Target, a bacterial Ala-tRNA(Pro) hydrolase: MLCDVSAMLAYLDELGIAARTQEHPPVFTVDEAALHTAHMAGGHTKNLFLEDKAGGFWLVTCLDRQVVKINGLSRLLNVPRFRFATPERLVEFLGVEPGSVSPLALVNDKDLRVKVVFDKKMLALAELNFHPLRNTATTTLATSDFLRFVAATGHDPMVVDLDLTLTS

Starting binder, a 66-residue minibinder: MKEEIRKELERLRREALEEYQKYLQEYIDAYDDDPLTDEEAQELLDRAEMYGRVFQRLSEELRELR

Computed backbone of the complex, before any changes:
């Protein structure tokens, strides 16, 4: 059974992670999100769930307004060409649907099938914001605690400079 | 009445997923054939994410109907 919102928040609490969750109306665009969350500290992120041609699965996280070019990313990571993973694969590996993808869903990847990539700029911020598996709330936690969470799930993230995807 | 609402929500959910996948495919295809500017690339991903969020919200509404 895949971890739901309550189980994910309980997992953070079990790790001693001080996370703050704030309710808000559903948001659909980055500009709409900014209207409701502009006062919140920390970086806001986006997530790409990708499949390479060799059958590997990748979760790539960066700041929401950062540009990433997928063909540049495959060259940067020296992996076969990427495609976006299907919604069925999102549910299978991360227990989320399009629109609710976040690294907090890594708690669901018990078999460690997902490779994790974080952009270095987001990790330079003191706090980060993620949806807690639903679009009507935002969970804020310290970047150091976020990295503790990722390690606790068993994942070893690759930290890269995703601006390098822009140079081909 | 409830069944009619459920069927309409399912239709809208399916359409949102189709748009989501369409914009992701345009993003991938454009990089192969005709490189996007940074702004164009971001716009395609933003549109895809918007429809993904519509899909997620409609999924929640359908669960609430049951």
């Amino acid at each position: 059974m895949l971890c739901d919102v309550s189980a994910m928040l309980a997992y953070l609490d079990e790790l001693g992670i001080a996370a703050r969750t704030q309710e808000h109306p559903p948001v659909f665009t980055v500009d709409e999100a900014a209207l409701h969350t502009a006062h919140m500290a920390g970086g806001h992120t986006k997530n790409l769930f990708l499949e390479d041609k060799a059958g590997g699965f990748w979760l790539v996280t960066c700041l929401d307004r950062q540009v990433v070019k997928i063909n540049g990313l495959s060259r940067l990571l020296n992996v076969p060409r990427f495609r976006f993973a299907t919604p069925e694969r999102l549910v299978e590996f991360l227990g989320v649907e399009p629109g609710s993808v976040s690294p907090l869903a890594l708690v669901n990847d018990k078999d460690l099938r997902v490779k994790v990539v974080f952009d270095k700029k987001m990790l330079a911020l003191a706090e980060l914001n993620f949806h807690p598996l639903r679009n009507t709330a935002t969970t804020t936690l310290a970047t150091s605690d976020f990295l503790r969470f990722v390690a606790a799930t068993g994942h070893d993230p690759m930290v890269v400079d995703l601006d390098l995807t822009l140079t081909s | 009445m409830k069944e009619e609402i459920r069927k309409e929500l399912e239709r809208l959910r399916r359409e949102a997923l189709e748009e989501y996948q369409k914009y992701l495919q345009e993003y991938i295809d454009a990089y192969d054939d005709d490189p996007l500017t940074d702004e164009e690339a971001q716009e395609l991903l933003d549109r895809a994410e918007m429809y993904g969020r519509v899909f997620q919200r409609l999924s929640e509404e359908l669960r609430e109907l049951r």

The binder laid two helices and their connecting loop across the target's nonpolar Phe28, Ile70, Phe84 and Pro98, with the target's Lys69, Arg81 and Glu97 offering charged partners. No binder here was made or tested; all structures and outcomes were computed.

Each trial altered the working design, the best binder so far. Replacements were discarded unless described as kept.

## Trial 1

Leu45 to Gln with Val54 to Pro had a strongly negative predicted effect on binding. The variant could not be placed reliably. These second-helix residues had rested against target Phe84 and Phe28, respectively. Glutamine brought polarity to a greasy contact and proline disrupts helices, so either could have been responsible.

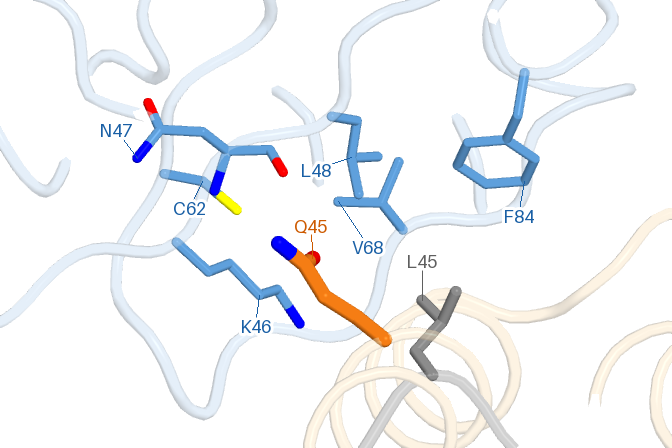
Leu45 to Gln overlaid on the earlier pose near target Leu48 and Phe84, with the old side chain gray, the new orange and target residues blue. Each close-up shows one of several predicted models, with close polar atoms joined by dashes; the text goes by what most predictions agree on, which may be fewer bonds.

## Trial 2

With Leu17 to Tyr and Gln21 to Phe, affinity was expected to fall sharply. Both first-helix residues had touched target Pro87. Two aromatic rings may have crowded that spot, though no dependable pose emerged to show it.

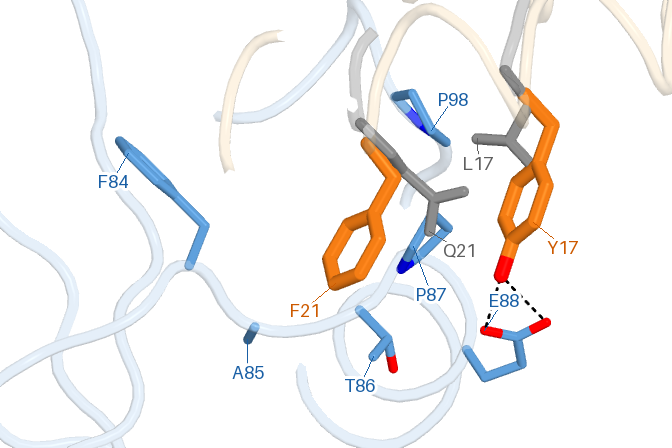
Leu17 to Tyr and Gln21 to Phe near target Phe84 and Pro87.

## Trial 3

Tyr20 to Ile, Leu24 to Arg and Tyr27 to Phe were predicted to bind far more loosely than the working design. The variant's position was uncertain. Tyr20 had met target Pro98, Leu24 had met target Phe84, and Tyr27 had hydrogen-bonded to the backbone of target Val68 and Ile70. Burying a charge or losing Tyr27's hydroxyl could each have been costly.

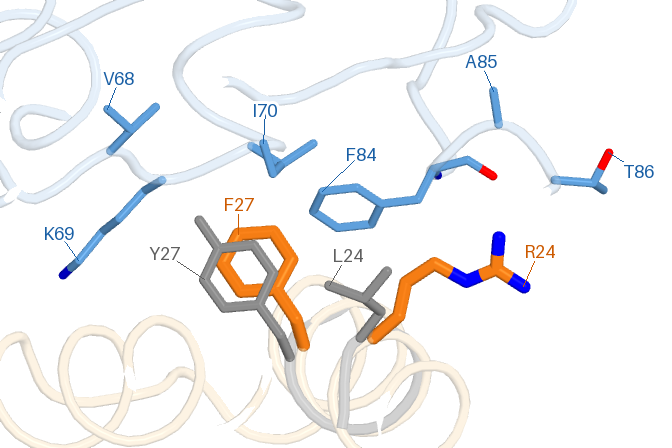
Tyr27 to Phe and Leu24 to Arg overlaid on the earlier pose near target Val68, Ile70 and Phe84.

## Trial 4

The variant with Leu24 to Val, Asp32 to Glu and Leu45 to Ala behaved as a badly compromised binder in the predictions. No clear pose formed. Both leucines had covered target Phe84, and smaller side chains plausibly left gaps. The loop replacement preserved the charge that had paired with target Arg81.

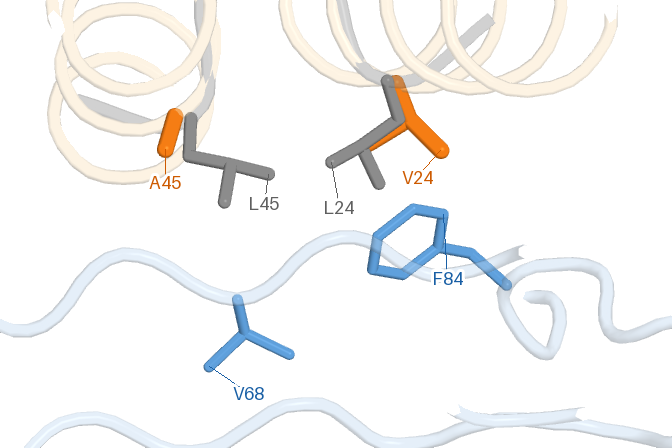
Leu45 to Ala and Leu24 to Val overlaid on the earlier pose near target Val68 and Phe84.

## Trial 5

The computed effect of Tyr27 to Lys and Arg53 to Val was strongly negative. Placement was unreliable. Lysine removed the ring that lay against target Ile70 and Phe84, while valine was probably too short to reproduce Arg53's contacts with target Phe28 and Gly99.

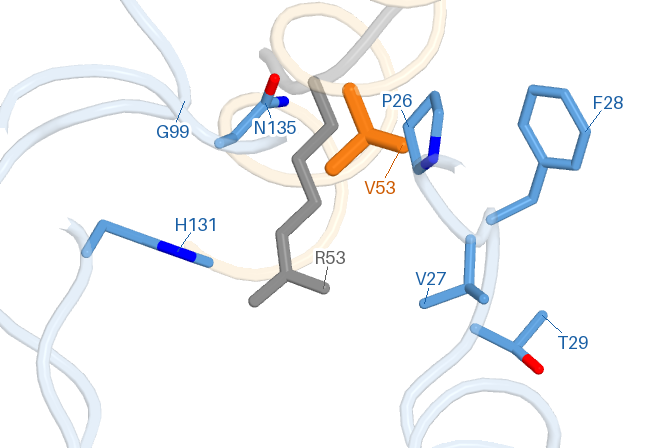
Arg53 to Val near target Phe28 and Gly99.

## Trial 6

With Leu24 to Phe, predicted affinity rose. Leucine had touched target Phe84; phenylalanine also reached target Leu50, suggesting that the larger ring filled spare hydrophobic space. The binder's Tyr20 and Gln21 gained contact with target Phe84 as Tyr27 lost it. Phe24 was kept.

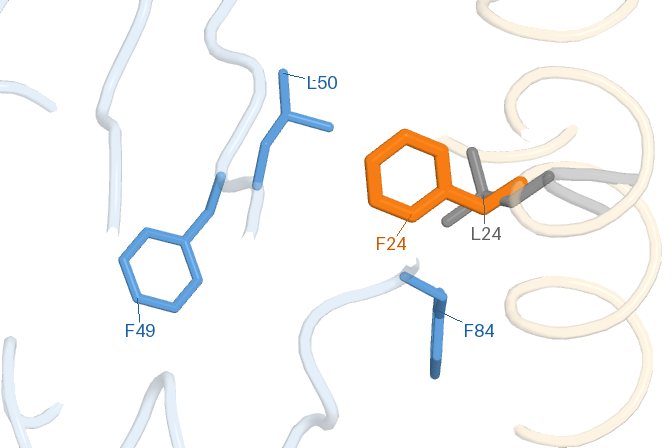
Leu24 to Phe near target Leu50 and Phe84.

## Trial 7

Gln56 to Asn left predicted binding on par with the working design. The shorter second-helix amide traded contact with target Gly99 for a hydrogen bond to target Ser100, apparently an even exchange.

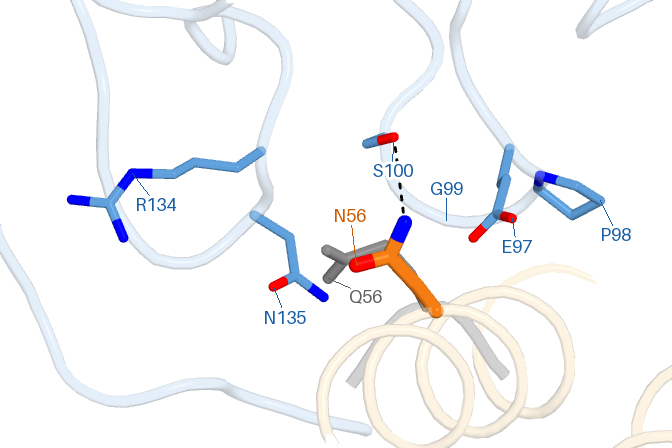
Gln56 to Asn near target Gly99 and Ser100.

## Trial 8

Ile28 to Tyr, Gly52 to Trp and Arg57 to Thr gave a much poorer modelled binder. Its pose was unresolved. Ile28 had sat against target Ile70 and Arg83, and Gly52 had grazed target Pro98 and Gly99, so large rings may not have fitted. Threonine also shortened a side chain that had reached target Pro26 and Phe28.

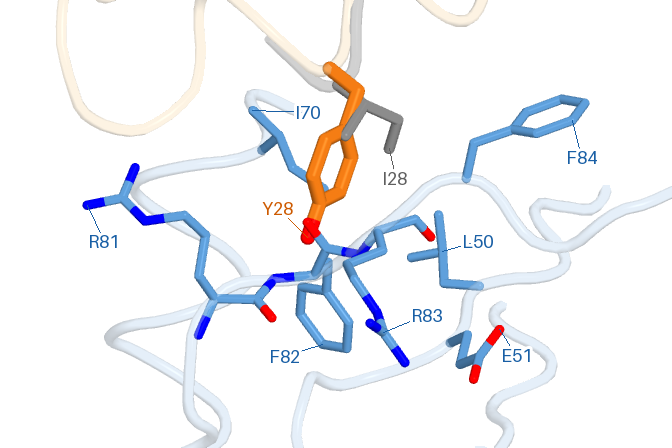
Ile28 to Tyr overlaid on the earlier pose near target Ile70 and Arg83.

## Trial 9

Gln42 to Asn with Arg57 to His had a positive predicted effect. In the second helix, Asn42 exchanged a hydrogen bond to target Lys46 for contact with target Val67, while His57 retained target Pro26 and Phe28 as partners. Elsewhere, the binder's Ile28 reached target Leu50 and its Tyr31 hydrogen-bonded to the backbone of target Phe82. The binder may have seated better, though neither replacement could be credited alone. Both were kept.

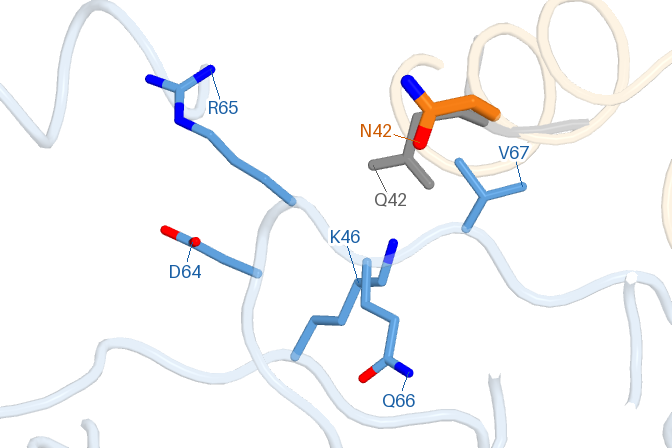
Gln42 to Asn near target Lys46 and Val67.

## Trial 10

With Ile28 to Val, Asp29 to Glu and Ala30 to Leu, affinity was expected to drop steeply. None of the new side chains, around the end of the first helix, held steady contact. Ile28 had touched target Leu50, Ile70 and Arg83, whereas its neighbours had contributed little, making the shorter valine the likeliest cause.

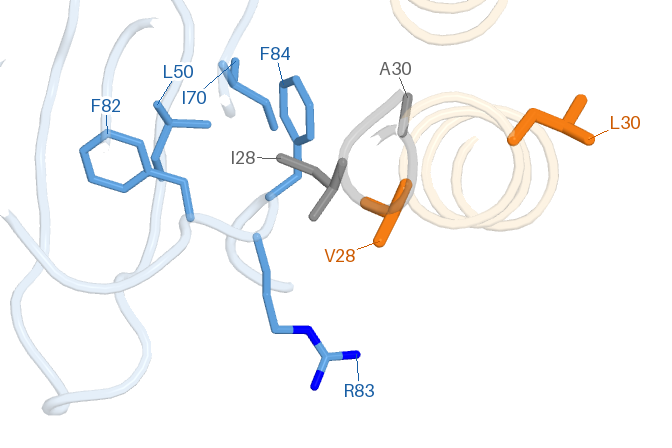
Ile28 to Val and Ala30 to Leu near target Leu50, Ile70 and Arg83.

## Trial 11

Ile28 to Ser with Gln56 to Asn was predicted to bind far more loosely than the working design. No trustworthy pose emerged. Since Asn56 had been tolerated earlier, suspicion fell on the small, polar serine, a poor substitute against target Leu50 and Ile70.

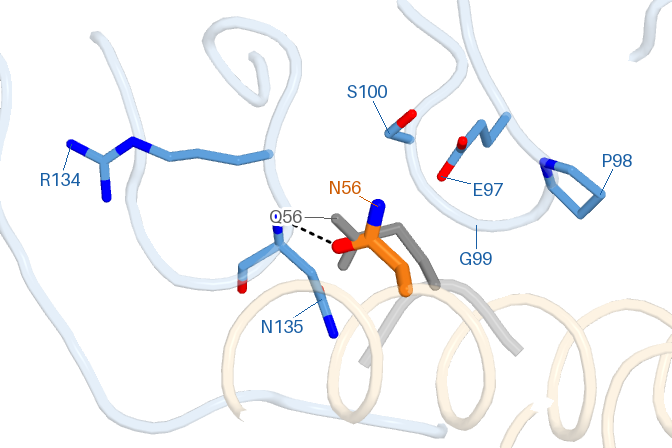
Gln56 to Asn near target Gly99 and Ser100.

## Trial 12

The variant with Tyr27 to Trp, Ile28 to Asn and Glu49 to Tyr behaved as a much weaker predicted binder. Its pose shifted. Trp27 lost the hydrogen bond to target Val68 and lay against target Ile70, Phe82, Arg83 and Phe84. Asn28 left target Leu50 and Ile70 and bonded to the backbone of target Phe84, while Tyr49 engaged target Asn47 and Leu48. The new contacts apparently could not replace the original fit.

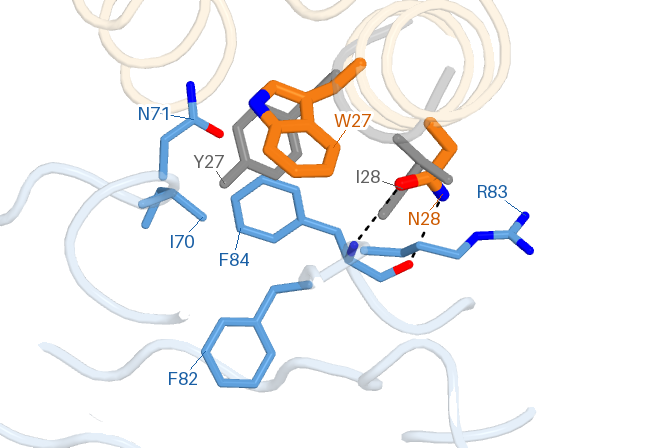
Tyr27 to Trp and Ile28 to Asn near target Ile70 and Phe84, with the old binder overlaid on the new pose.

## Trial 13

The computed effect of Gln56 to Asn alone was neutral. Asparagine still touched target Gly99 and hydrogen-bonded to target Ser100, which glutamine had simply rested against. This strengthened the case against Ser28 in trial 11.

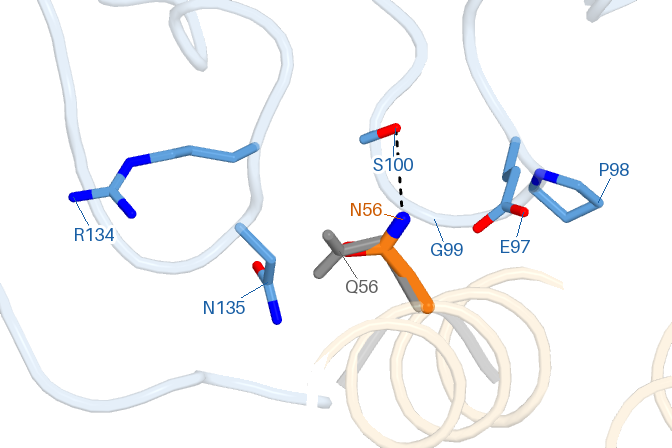
Gln56 to Asn beside target Gly99 and Ser100.

## Trial 14

With Phe24 to Tyr, Tyr27 to Arg and Tyr31 to Phe, predicted affinity fell greatly. The variant could not be positioned dependably. The replacements added a hydroxyl where Phe24 had met target Leu48, Leu50 and Phe84, put a charge where Tyr27 had met target Val68 and Ile70, and removed the hydroxyl from Tyr31, which had bonded to target Ser74 and Phe82. Any could have contributed.

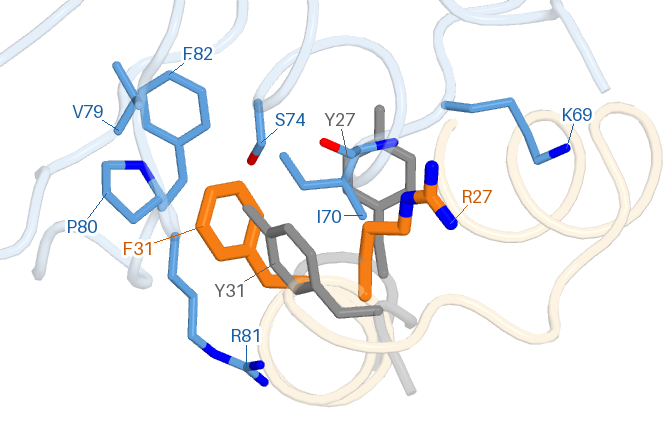
Tyr31 to Phe and Tyr27 to Arg overlaid on the earlier pose near target Ile70, Ser74 and Phe82.

## Trial 15

Tyr31 to Glu with Asp38 to Asn gave far looser modelled binding than the working design. In the loop, Glu31 touched only target Asn71, giving up tyrosine's hydrogen bonds and its contacts with target Ile70 and Arg81. In the second helix, Asn38 touched target Leu166 but reduced a salt bridge with target Lys69 to a hydrogen bond. Either loss might have mattered.

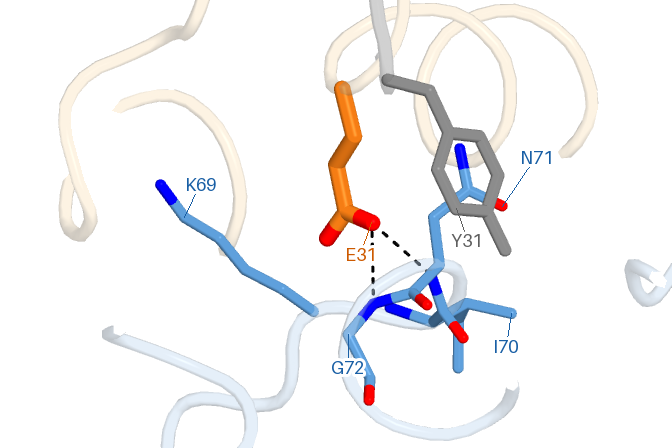
Tyr31 to Glu near target Ile70 and Asn71, with the old binder overlaid on the new pose.

## Trial 16

Asp38 to Glu with Ser59 to Lys behaved, in the predictions, much like the working design. Glu38 left target Lys69 for target Val67 and Leu166. Lys59 turned a hydrogen bond with target Glu97 into a salt bridge, while the binder's Arg13 lost its own bridge there. Gains and losses may have cancelled.

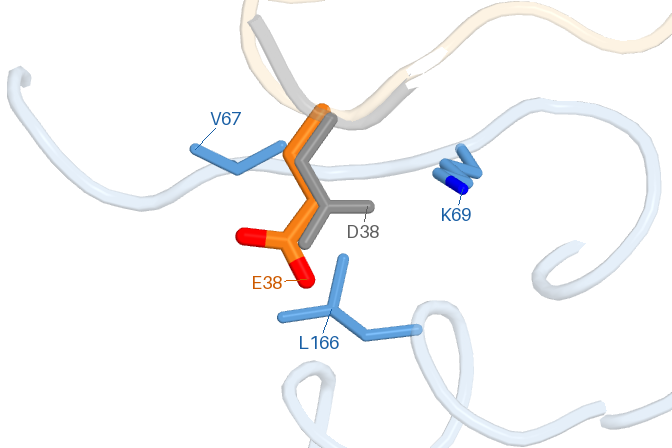
Asp38 to Glu near target Val67, Lys69 and Leu166.

## Trial 17

Tyr31 to Glu, Asp32 to Glu and Gln56 to Asn had a positive predicted effect. Glu31 exchanged tyrosine's contacts for a salt bridge with target Arg81. Glu32 touched target Asn71 and paired with target Arg75, where aspartate had no steady partner, and Asn56 stayed against target Gly99. The backbone of binder residues 28 and 29 also bonded to target Arg81. The acidic loop probably suited these arginines, although Glu31 and Glu32 had each appeared in poorer combinations. All three replacements were kept.

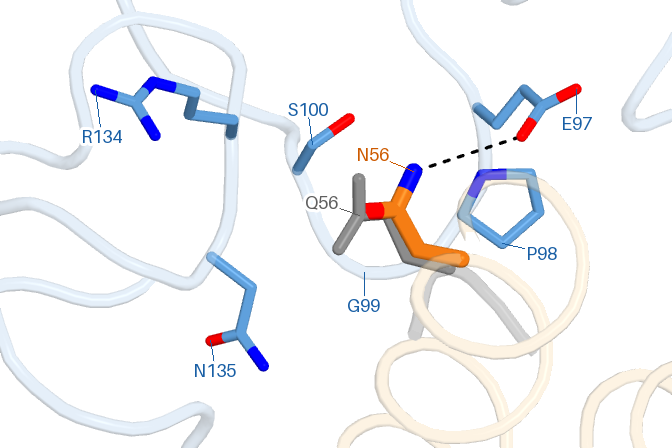
Gln56 to Asn near target Gly99 and Ser100.

## Trial 18

With Tyr20 to Phe, Asp38 to Asn and Phe55 to Tyr, affinity was expected to fall sharply. Phe20 still met target Phe84 and Pro98, and Tyr55 still met target Glu97 and Pro98. Asn38 again reduced the salt bridge with target Lys69 to a hydrogen bond. Because Glu38 had been tolerated without that bridge, the lost negative charge was the more plausible cause, though it was never tested alone.

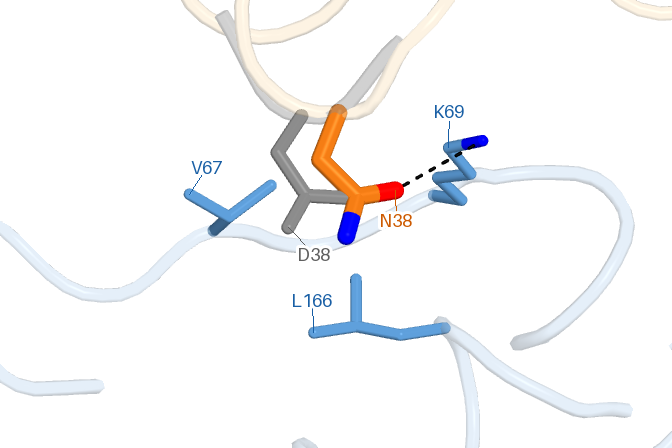
Asp38 to Asn near target Val67, Lys69 and Leu166.

## What the target wanted

The best design came from trial 17: MKEEIRKELERLRREALEEYQKYFQEYIDAEEDDPLTDEEANELLDRAEMYGRVFNHLSEELRELR

It carried Phe24, Glu31, Glu32, Asn42, Asn56 and His57, and was predicted to bind far better than the starting binder, with a confidently modelled interface.

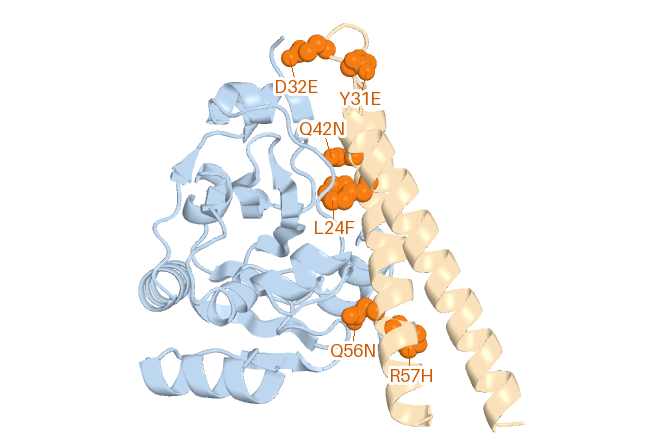
The final complex, with the target pale blue, the binder pale orange and side chains differing from the start as orange spheres.

The predictions favored a hydrophobic centre on the binder's first helix: Phe24 against target Leu50 and Phe84, Ile28 against target Ile70 and Arg83, and Tyr27 offering both a ring and a hydrogen bond to the backbone of target Val68. Only Phe24 improved predicted binding as a lone replacement.

Around that centre, they favored acidic side chains at binder positions 31, 32 and 38, facing target Arg81, Arg75 and Lys69. On the second helix, Asn42 beside target Val67 and His57 against target Pro26 and Phe28 were favored as a pair, while position 56 accepted either amide.

The predictions argued against replacing Tyr27 or Ile28, putting small or polar side chains at 24 or 45, neutralizing 38, crowding 17, 21 or 52, or placing proline at 54. These warnings came from combined replacements, so each remained an inference.